Mutating a nanobody against a DUF309 protein

The target was a DUF309 domain-containing protein from Planococcaceae.

Target sequence, possibly a single domain: MHLANHEAFQAYFYHYLVTEDYFECHEVLEELWKEVAPRDKSHLLVAFILVATSMYHWRRGNTKGATKSLTKALVLLEINASEVDSYVDSKKLEQQIQSKLIDISNEEAFSPVVFIVTSGTLAAAIEQFPEKQQVTDALIHRHTLRDRTEVIEARKQALHKRQR

Starting nanobody, numbered sequentially along the chain: QVQLQESGGGLVQPGGSLTLSCAASGYDFEDYLSGWFRQAPGKENEGVAAIHGFLDRITYADSVKGRFTISRDNAKDTVYLRMNSLKPEDTAIYYCASGYSARFTPEGMNYWGQGTQVTVSS

Predicted structure:
């Protein structure tokens, strides 16, 4: 299964790029890794987990932990480069990480690694992620049917306008 | 500040042995790619042996397999190269190097020692 279709992989990029919640990035992707590649410490999912772990440490001022995690991430990205290229620009990611490792060693201010998402499926899923979560929350919460009906009807009207 | 300092070079007869040491300061070898390059006069820099603790991987150049052994002592932040059955062709300046990349090439190394001379001659 292509990882761009996995909700946890989509959530990782949403939280990484949009909310900058690196702890949540680690949590959602570690759960996916345990499901699809348990105990495979060289899997590309571990590489993405370690990028988020590094940003978590760096932002909190733990430069030793940040360097350690990001160095491991770089290694795993390099050995998985062809598969990583399915989701992000792997060459630019590696170059940026090497630059960030130098920045950390020079005690520069926090500046996160930025992914260049190259998968159209993944990019679209990240953009739609808040709407997907709100619909799920509405189904869980005791919301009035009137509120749901209004949202559904508005979407139907918008869809009919576009089909011409 | 990261510094790598080699020691243990010298003059030795063919068939002899030497052990090179590379001590790090300001740098922890535990999770990094570290190893030895060598350069003879008029020749390109050649990767000799590399060790990567995170990947649990050791590699050797074909020309030194079975004769050289790389090892690491993380408590002392030191990498060693034990060189046995030395040949005149092993004569070179030996450089300790380390880097963040998994690629053991001169371009992939971020830190270099100043080098130590090994001369194998009668």
């Amino acid at each position: 299964m292509h990882l761009a279709n996995h909700e946890a992989f989509q959530a990782y990029f949403y939280h990484y790029l949009v909310t900058e919640d690196y702890f949540e990035c680690h949590e959602v992707l570690e759960e996916l890794w345990k499901e699809v590649a348990p105990r495979d410490k060289s899997h590309l999912l571990v590489a993405f987990i370690l990028v988020a772990t590094s940003m978590y440490h760096w932002r909190r001022g733990n430069t030793k932990g940040a360097t350690k995690s990001l160095t491991k991430a770089l290694v795993l990205l390099e050995i998985n480069a062809s598969e990583v290229d399915s989701y992000v620009d792997s060459k630019k990611l590696e170059q940026q990480i090497q630059s960030k490792l130098i920045d950390i060693s020079n005690e520069e201010a926090f500046s996160p690694v930025v992914f260049i998402v190259t998968s159209g499926t993944l990019a679209a899923a990240i953009e739609q992620f808040p709407e997907k979560q709100q619909v799920t929350d509405a189904l869980i919460h005791r919301h009035t049917l009137r509120d749901r009906t209004e949202v559904i009807e508005a979407r139907k009207q918008a869809l009919h306008k576009r089909q011409r | 500040q990261v510094q790598l300092q080699e020691s243990g070079g010298g003059l030795v007869q063919p068939g002899g042995s030497l052990t090179l040491s590379c001590a790090a300061s300001g740098y922890d070898f535990e999770d990094y790619l570290s190893g030895w390059f060598r350069q003879a006069p008029g020749k390109e820099n050649e990767g000799v042996a590399a060790i990567h603790g995170f990947l649990d991987r050791i590699t050797y150049a074909d020309s030194v397999k079975g004769r050289f052994t790389i090892s690491r002592d993380n408590a002392k932040d030191t990498v060693y190269l034990r060189m046995n059955s030395l040949k005149p062709e092993d004569t070179a300046i030996y450089y300790c190097a380390s880097g963040y990349s998994a690629r053991f090439t001169p371009e992939g190394m971020n830190y270099w020692g100043q080098g130590t001379q090994v001369t194998v001659s009668s």

Every structure and change in binding described here was computed by a model, so each is a plausible estimate and none is a measurement.

One would have expected the F54I+Y111F variant to bind more tightly than the starting nanobody, which served as the first reference. In CDR2, F54 had rested against the target's K72, V75 and L76. The smaller, branched isoleucine kept K72 and V75 but traded L76 for T71, perhaps fitting this stretch of helix more closely. Position 111 in CDR3 made no lasting contact as either tyrosine or phenylalanine. The contacts pointed to position 54, but this variant could not separate the two mutations. Both were carried into the new reference.

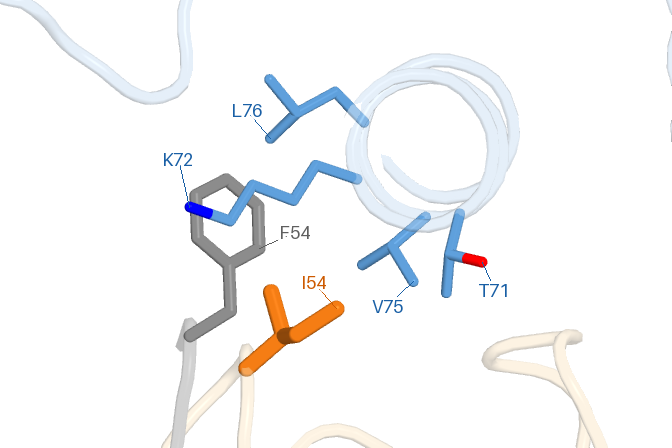
F54I beside target residues T71, K72, V75 and L76, with the old side chain in gray, the new one in orange and the target's residues in blue. Each close-up shows one of several predicted models, with close polar atoms joined by dashes; the text counts only contacts that most of the models share.

With Y32F+L55N, predicted binding went down sharply. In the reference, Y32 of CDR1 lay against the target's T71, and L55 of CDR2 covered the target's V75 and I79. The variant could not be placed reliably, so its contacts were unknown. A polar asparagine would plausibly suit that hydrophobic patch poorly, although the loss of the tyrosine hydroxyl may also have mattered. Neither mutation was kept.

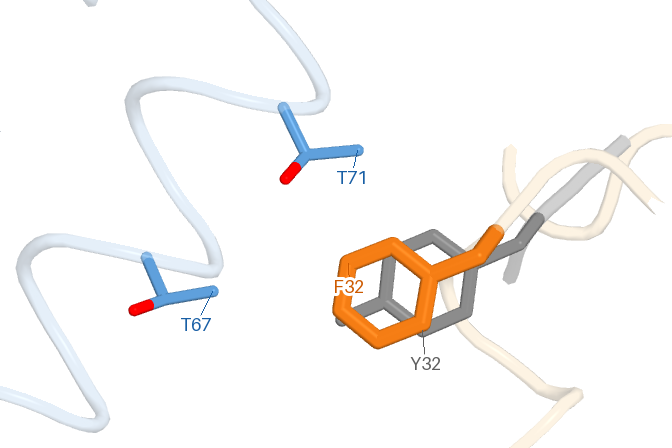
Y32F with target residues T67 and T71.

S101Y was flagged for a large predicted loss of affinity. The CDR3 serine had formed a hydrogen bond with the target's E78, and with tyrosine in its place no trustworthy complex emerged. Tyrosine also carries a hydroxyl, but at the far end of a bulky ring, which probably could not fit where serine did. S101 stayed.

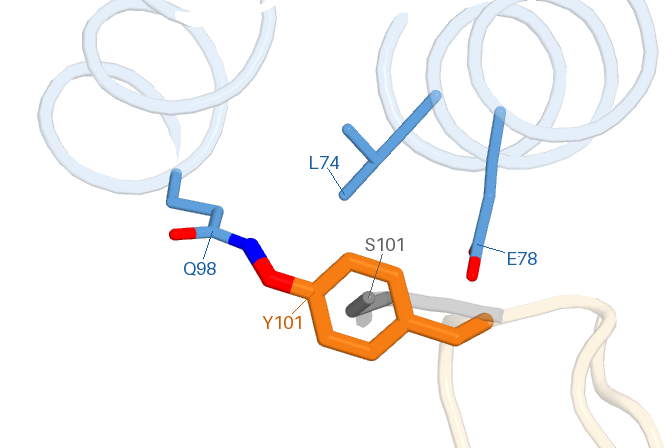
S101Y among target residues L74, E78 and Q98.

Binding was modelled for R103Y, and the mutation hurt it. R103 in CDR3 had leaned on the target's E78 and formed a salt bridge with its E94. Tyrosine still lay against E78 and added a hydrogen bond to that residue's backbone, but the salt bridge was gone. The new bond apparently did not make up for losing a positive charge beside these glutamates, and arginine was retained.

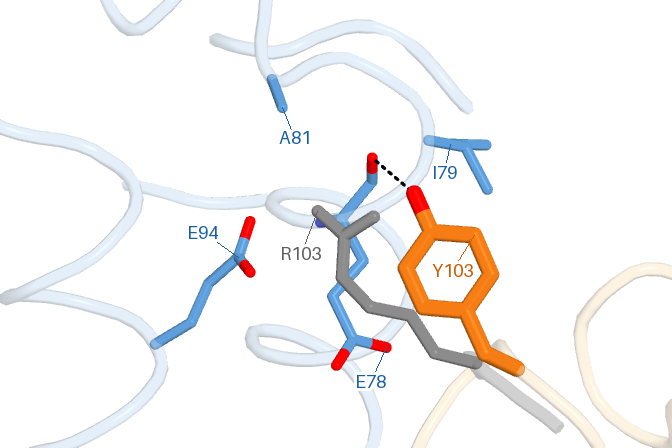
R103Y near target residues E78, I79, A81 and E94.

The D31Y+R103Y variant was expected to bind far more weakly than the reference. It removed the charges behind both the salt bridge from CDR1's D31 to the target's K68 and the one from R103 to the target's E94. The model found no convincing way to seat it. Since R103Y alone had cost less, D31Y probably added to the damage. The pair was dropped.

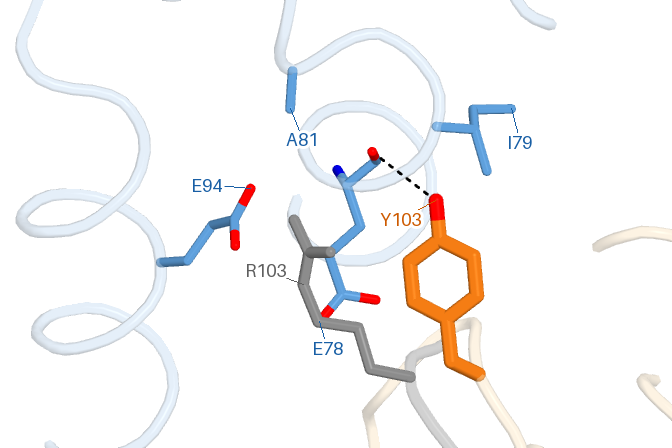
The R103Y mutation of this pair, with target residues E78, I79, A81 and E94.

With D28L, computed binding went up. Neither aspartate nor leucine at this CDR1 position held a consistent contact with the target, so the contacts did not explain the gain. Replacing a charged side chain with a hydrophobic one may have altered how the loop sat. D28L became part of the reference.

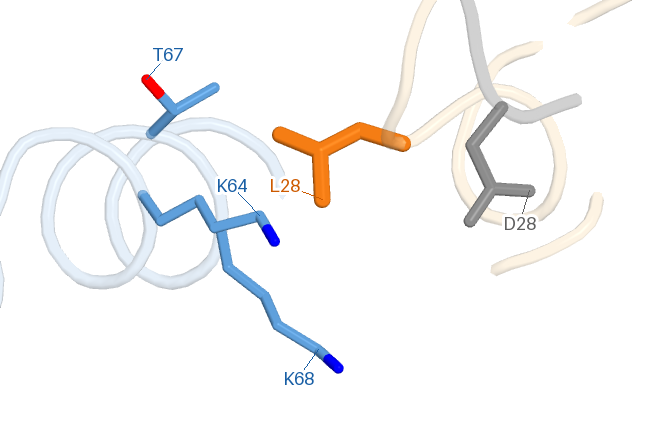
D28L near target residues K64, T67 and K68, with the old binder laid onto the new pose.

Y32L was flagged for a predicted gain in affinity. The CDR1 tyrosine had pressed against the target's T71, whereas leucine only grazed it. Meanwhile the nanobody's L28 came into contact with the target's K68. Removing the ring may have let the loop settle so that L28 could reach the hydrocarbon part of that lysine, an example of how a mutation can act through a neighbor. This variant became the reference.

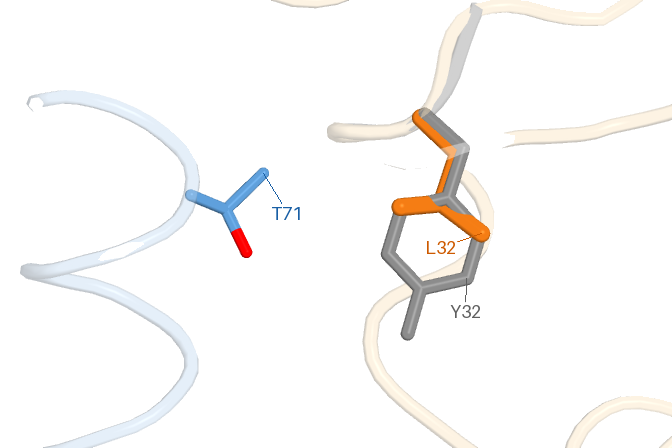
Y32L beside the target's T71.

When L55F was evaluated, it hurt predicted binding badly. L55 in CDR2 had nestled against the target's V75 and I79, and the phenylalanine variant had no dependable placement. Phenylalanine is hydrophobic too, so that property alone seemed insufficient. Together with the earlier pair containing L55N, this suggested that the patch suited an aliphatic side chain of about leucine's size. Leucine stayed.

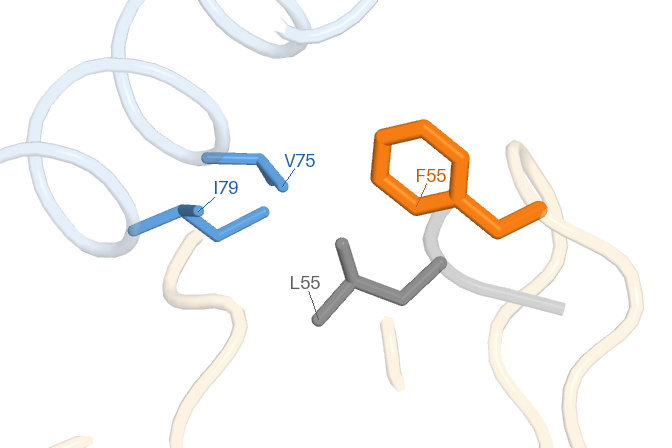
L55F with target residues V75 and I79.

One would have expected the L28D variant to bind about as tightly as the reference. By now L28 lay against the target's T67 and K68, and restoring aspartate gave up those contacts at no clear cost. The contacts did not explain why leucine had helped earlier yet was dispensable here, although position 32 had changed in between, and a mutation's value can depend on its surroundings. With nothing gained, the reference kept L28.

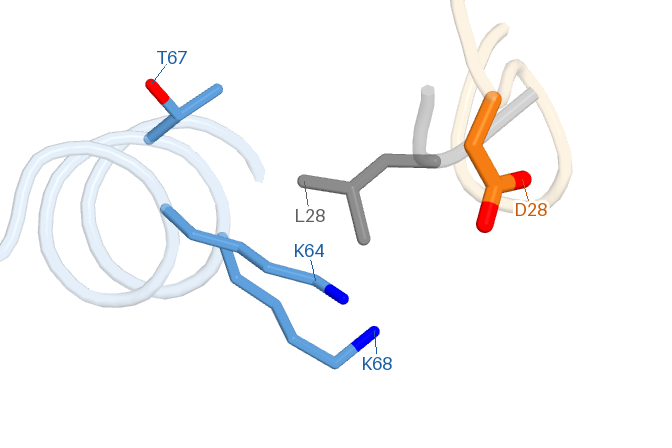
L28D near target residues K64, T67 and K68.

Predicted binding fell with L28D+I54F. Aspartate 28 only brushed the target's K64 and K68, in place of leucine's packing against T67 and K68. Phenylalanine 54 again touched the target's K72, V75 and L76 and lost T71. Because L28D alone had made little difference, I54F was the likelier cause, which also supported isoleucine's role in the first variant. The reference was unchanged.

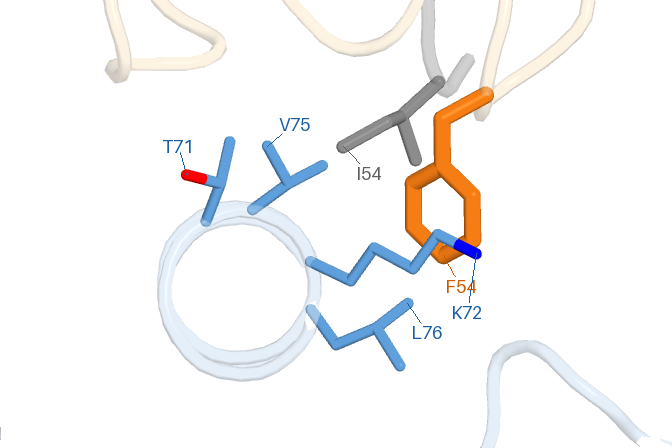
I54F with target residues T71, K72, V75 and L76.

Y27E was flagged as making little difference to predicted affinity. Y27 in CDR1 had rested on the target's T67, while glutamate made only glancing contact with the target's K64 and formed no salt bridge. Either the ring contributed little, or a loose attraction to the lysine offset its loss. The mutation was not carried forward.

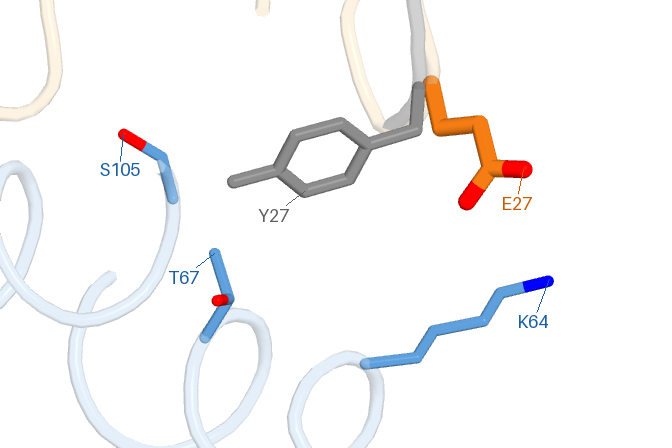
Y27E among target residues K64, T67 and S105.

Binding was computed for I54Y, which weakened it. Tyrosine kept the contacts with the target's K72 and V75 but lost T71, and a new hydrogen bond from the nanobody's Y27 to the backbone of the target's K64 did not compensate. Both aromatic residues tried at position 54 had missed T71, suggesting that compact isoleucine fitted this surface better than a flat ring. I54 remained.

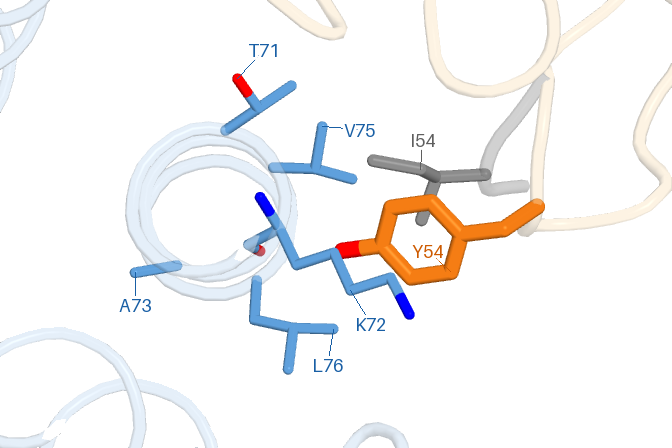
I54Y beside target residues T71, K72, A73, V75 and L76.

The R103K variant was expected to hold the target about as tightly as the reference did. Lysine reproduced both the packing against the target's E78 and the salt bridge to its E94. Set beside the tyrosine result, this implied that a positive charge on a long, flexible side chain mattered more than arginine's particular head group. The reference kept arginine.

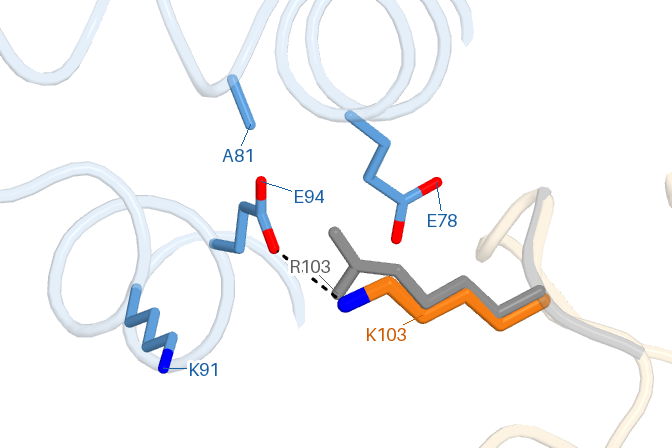
R103K with target residues E78, A81, K91 and E94.

With D31F, modelled binding went down. Phenylalanine lay against the target's K68, where aspartate had formed a salt bridge, and H52 in the nanobody's CDR2 gained a contact with the target's V75. A ring can rest along a lysine's carbon chain but cannot balance its charge, and the added packing seemed to be worth less than the ion pair. D31 was retained.

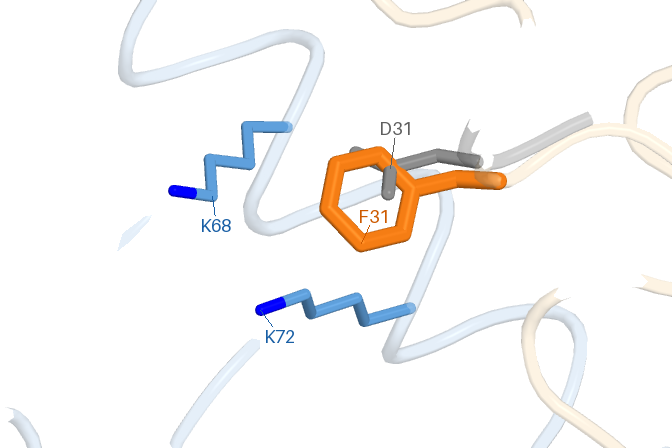
D31F near target residues K68 and K72.

S101D+R103Q was flagged for a steep drop in predicted affinity. In the reference, these CDR3 positions supplied the hydrogen bond to the target's E78 and the salt bridge to its E94. The variant's position on the target was too uncertain for contacts to be read. Adding a negative charge while removing a positive one probably made the loop a poor match for this acidic patch, though neither mutation's share could be isolated. Both were discarded.

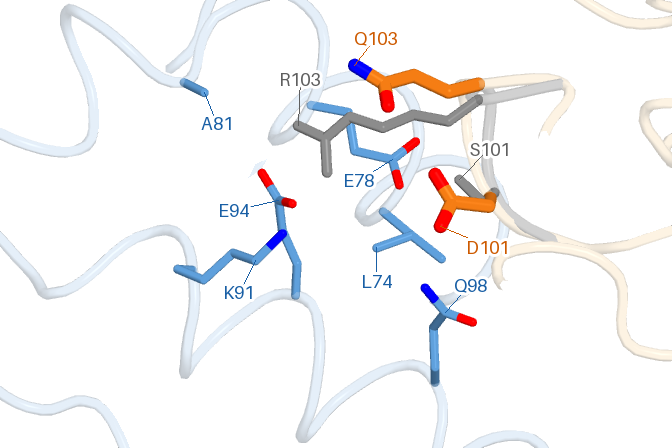
S101D+R103Q laid onto the earlier design's pose, with target residues L74, E78, A81, K91, E94 and Q98.

When R103H was modelled, it hurt binding. Histidine still touched the target's E78 but made no salt bridge with E94. It is shorter than arginine or lysine and mostly uncharged at neutral pH, so the result fitted the idea that this position needed both reach and charge. R103 stayed.

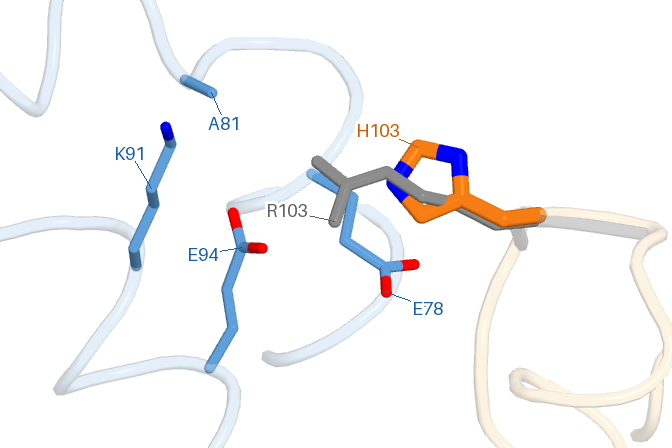
R103H beside target residues E78, A81, K91 and E94.

One would have expected the S101N variant to bind much more weakly than the reference. No reliable complex was obtained, so it was unclear whether anything replaced serine's hydrogen bond to the target's E78. Asparagine is neutral and can donate hydrogen bonds, but like tyrosine and aspartate it is larger than serine. Limited room was therefore a plausible reason for all the results at position 101, and serine was kept.

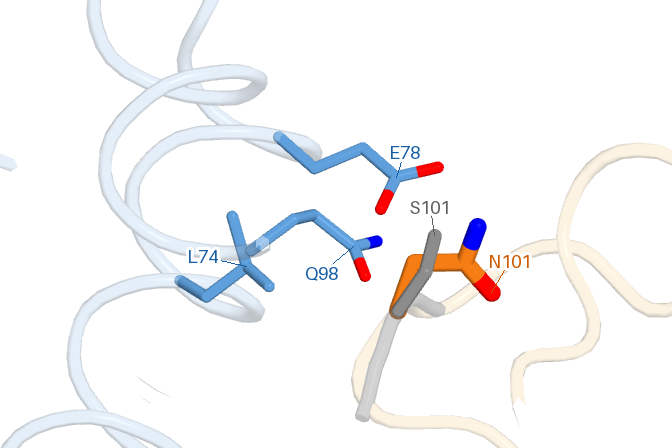
S101N with target residues L74, E78 and Q98.

Predicted binding dropped with L28K+I54L. Lysine 28 lost leucine's contacts with the target's T67 and K68, perhaps repelled by the target's nearby lysines. Leucine 54 kept the target's K72 and V75 but missed T71, even though it differs from isoleucine only in where it branches. The nanobody's Y27 also came away from the target's T67. Either mutation could have been responsible, and neither was adopted.

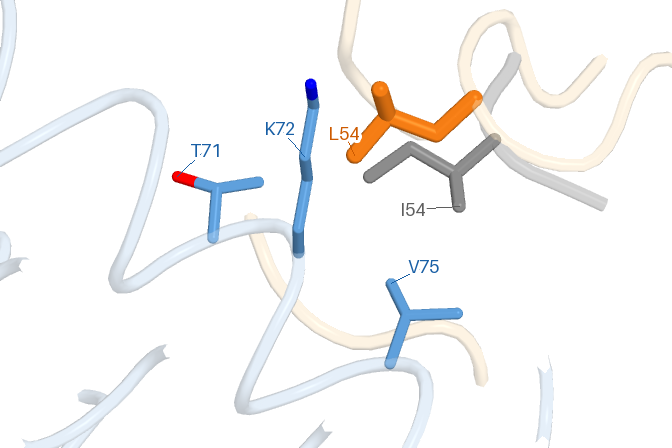
I54L near target residues T71, K72 and V75.

The best design overall was the reference carrying D28L+Y32L+F54I+Y111F. It was predicted to bind far better than the starting nanobody, with moderate confidence in the modelled interface.

Final sequence: QVQLQESGGGLVQPGGSLTLSCAASGYLFEDLLSGWFRQAPGKENEGVAAIHGILDRITYADSVKGRFTISRDNAKDTVYLRMNSLKPEDTAIYYCASGYSARFTPEGMNFWGQGTQVTVSS

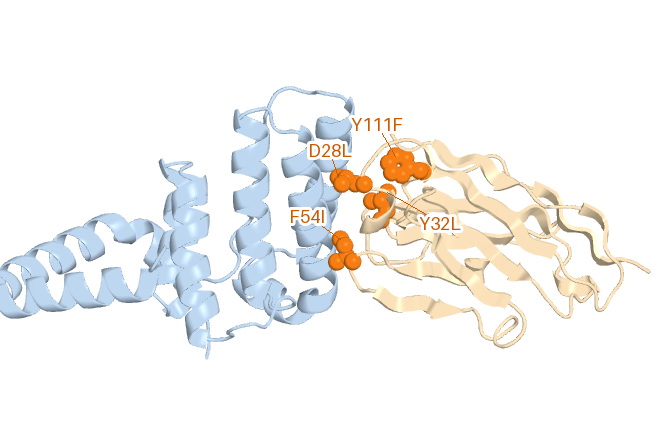
The whole final complex, with the target in pale blue, the nanobody in pale orange and the side chains that differ from the start as orange spheres.

The predictions favored a binder that covered the target's helical surface around T71, V75 and I79 with nonpolar side chains and matched the charges on either side. In CDR2, that meant isoleucine at 54, the only residue tried there that reached the target's T71, and leucine at 55 against V75 and I79. In CDR3, it meant a small serine at 101 bonding to the target's E78, and arginine or lysine at 103 pairing with its E94. In CDR1, it meant aspartate at 31 facing the target's K68, and leucine in preference to tyrosine at 32. Position 27 tolerated glutamate, and leucine's advantage at 28 depended on context.

Other nanobody contacts were never varied: Y100 lay against the target's T71 and L101, A102 touched its V75 and made a backbone hydrogen bond to its E78, and framework residue Q1 formed hydrogen bonds with its S105 and N106. Among the changes tried, the predictions argued against aromatic rings at 54 or 55, anything larger than serine at 101, and giving up the negative charge at 31 or the positive charge at 103.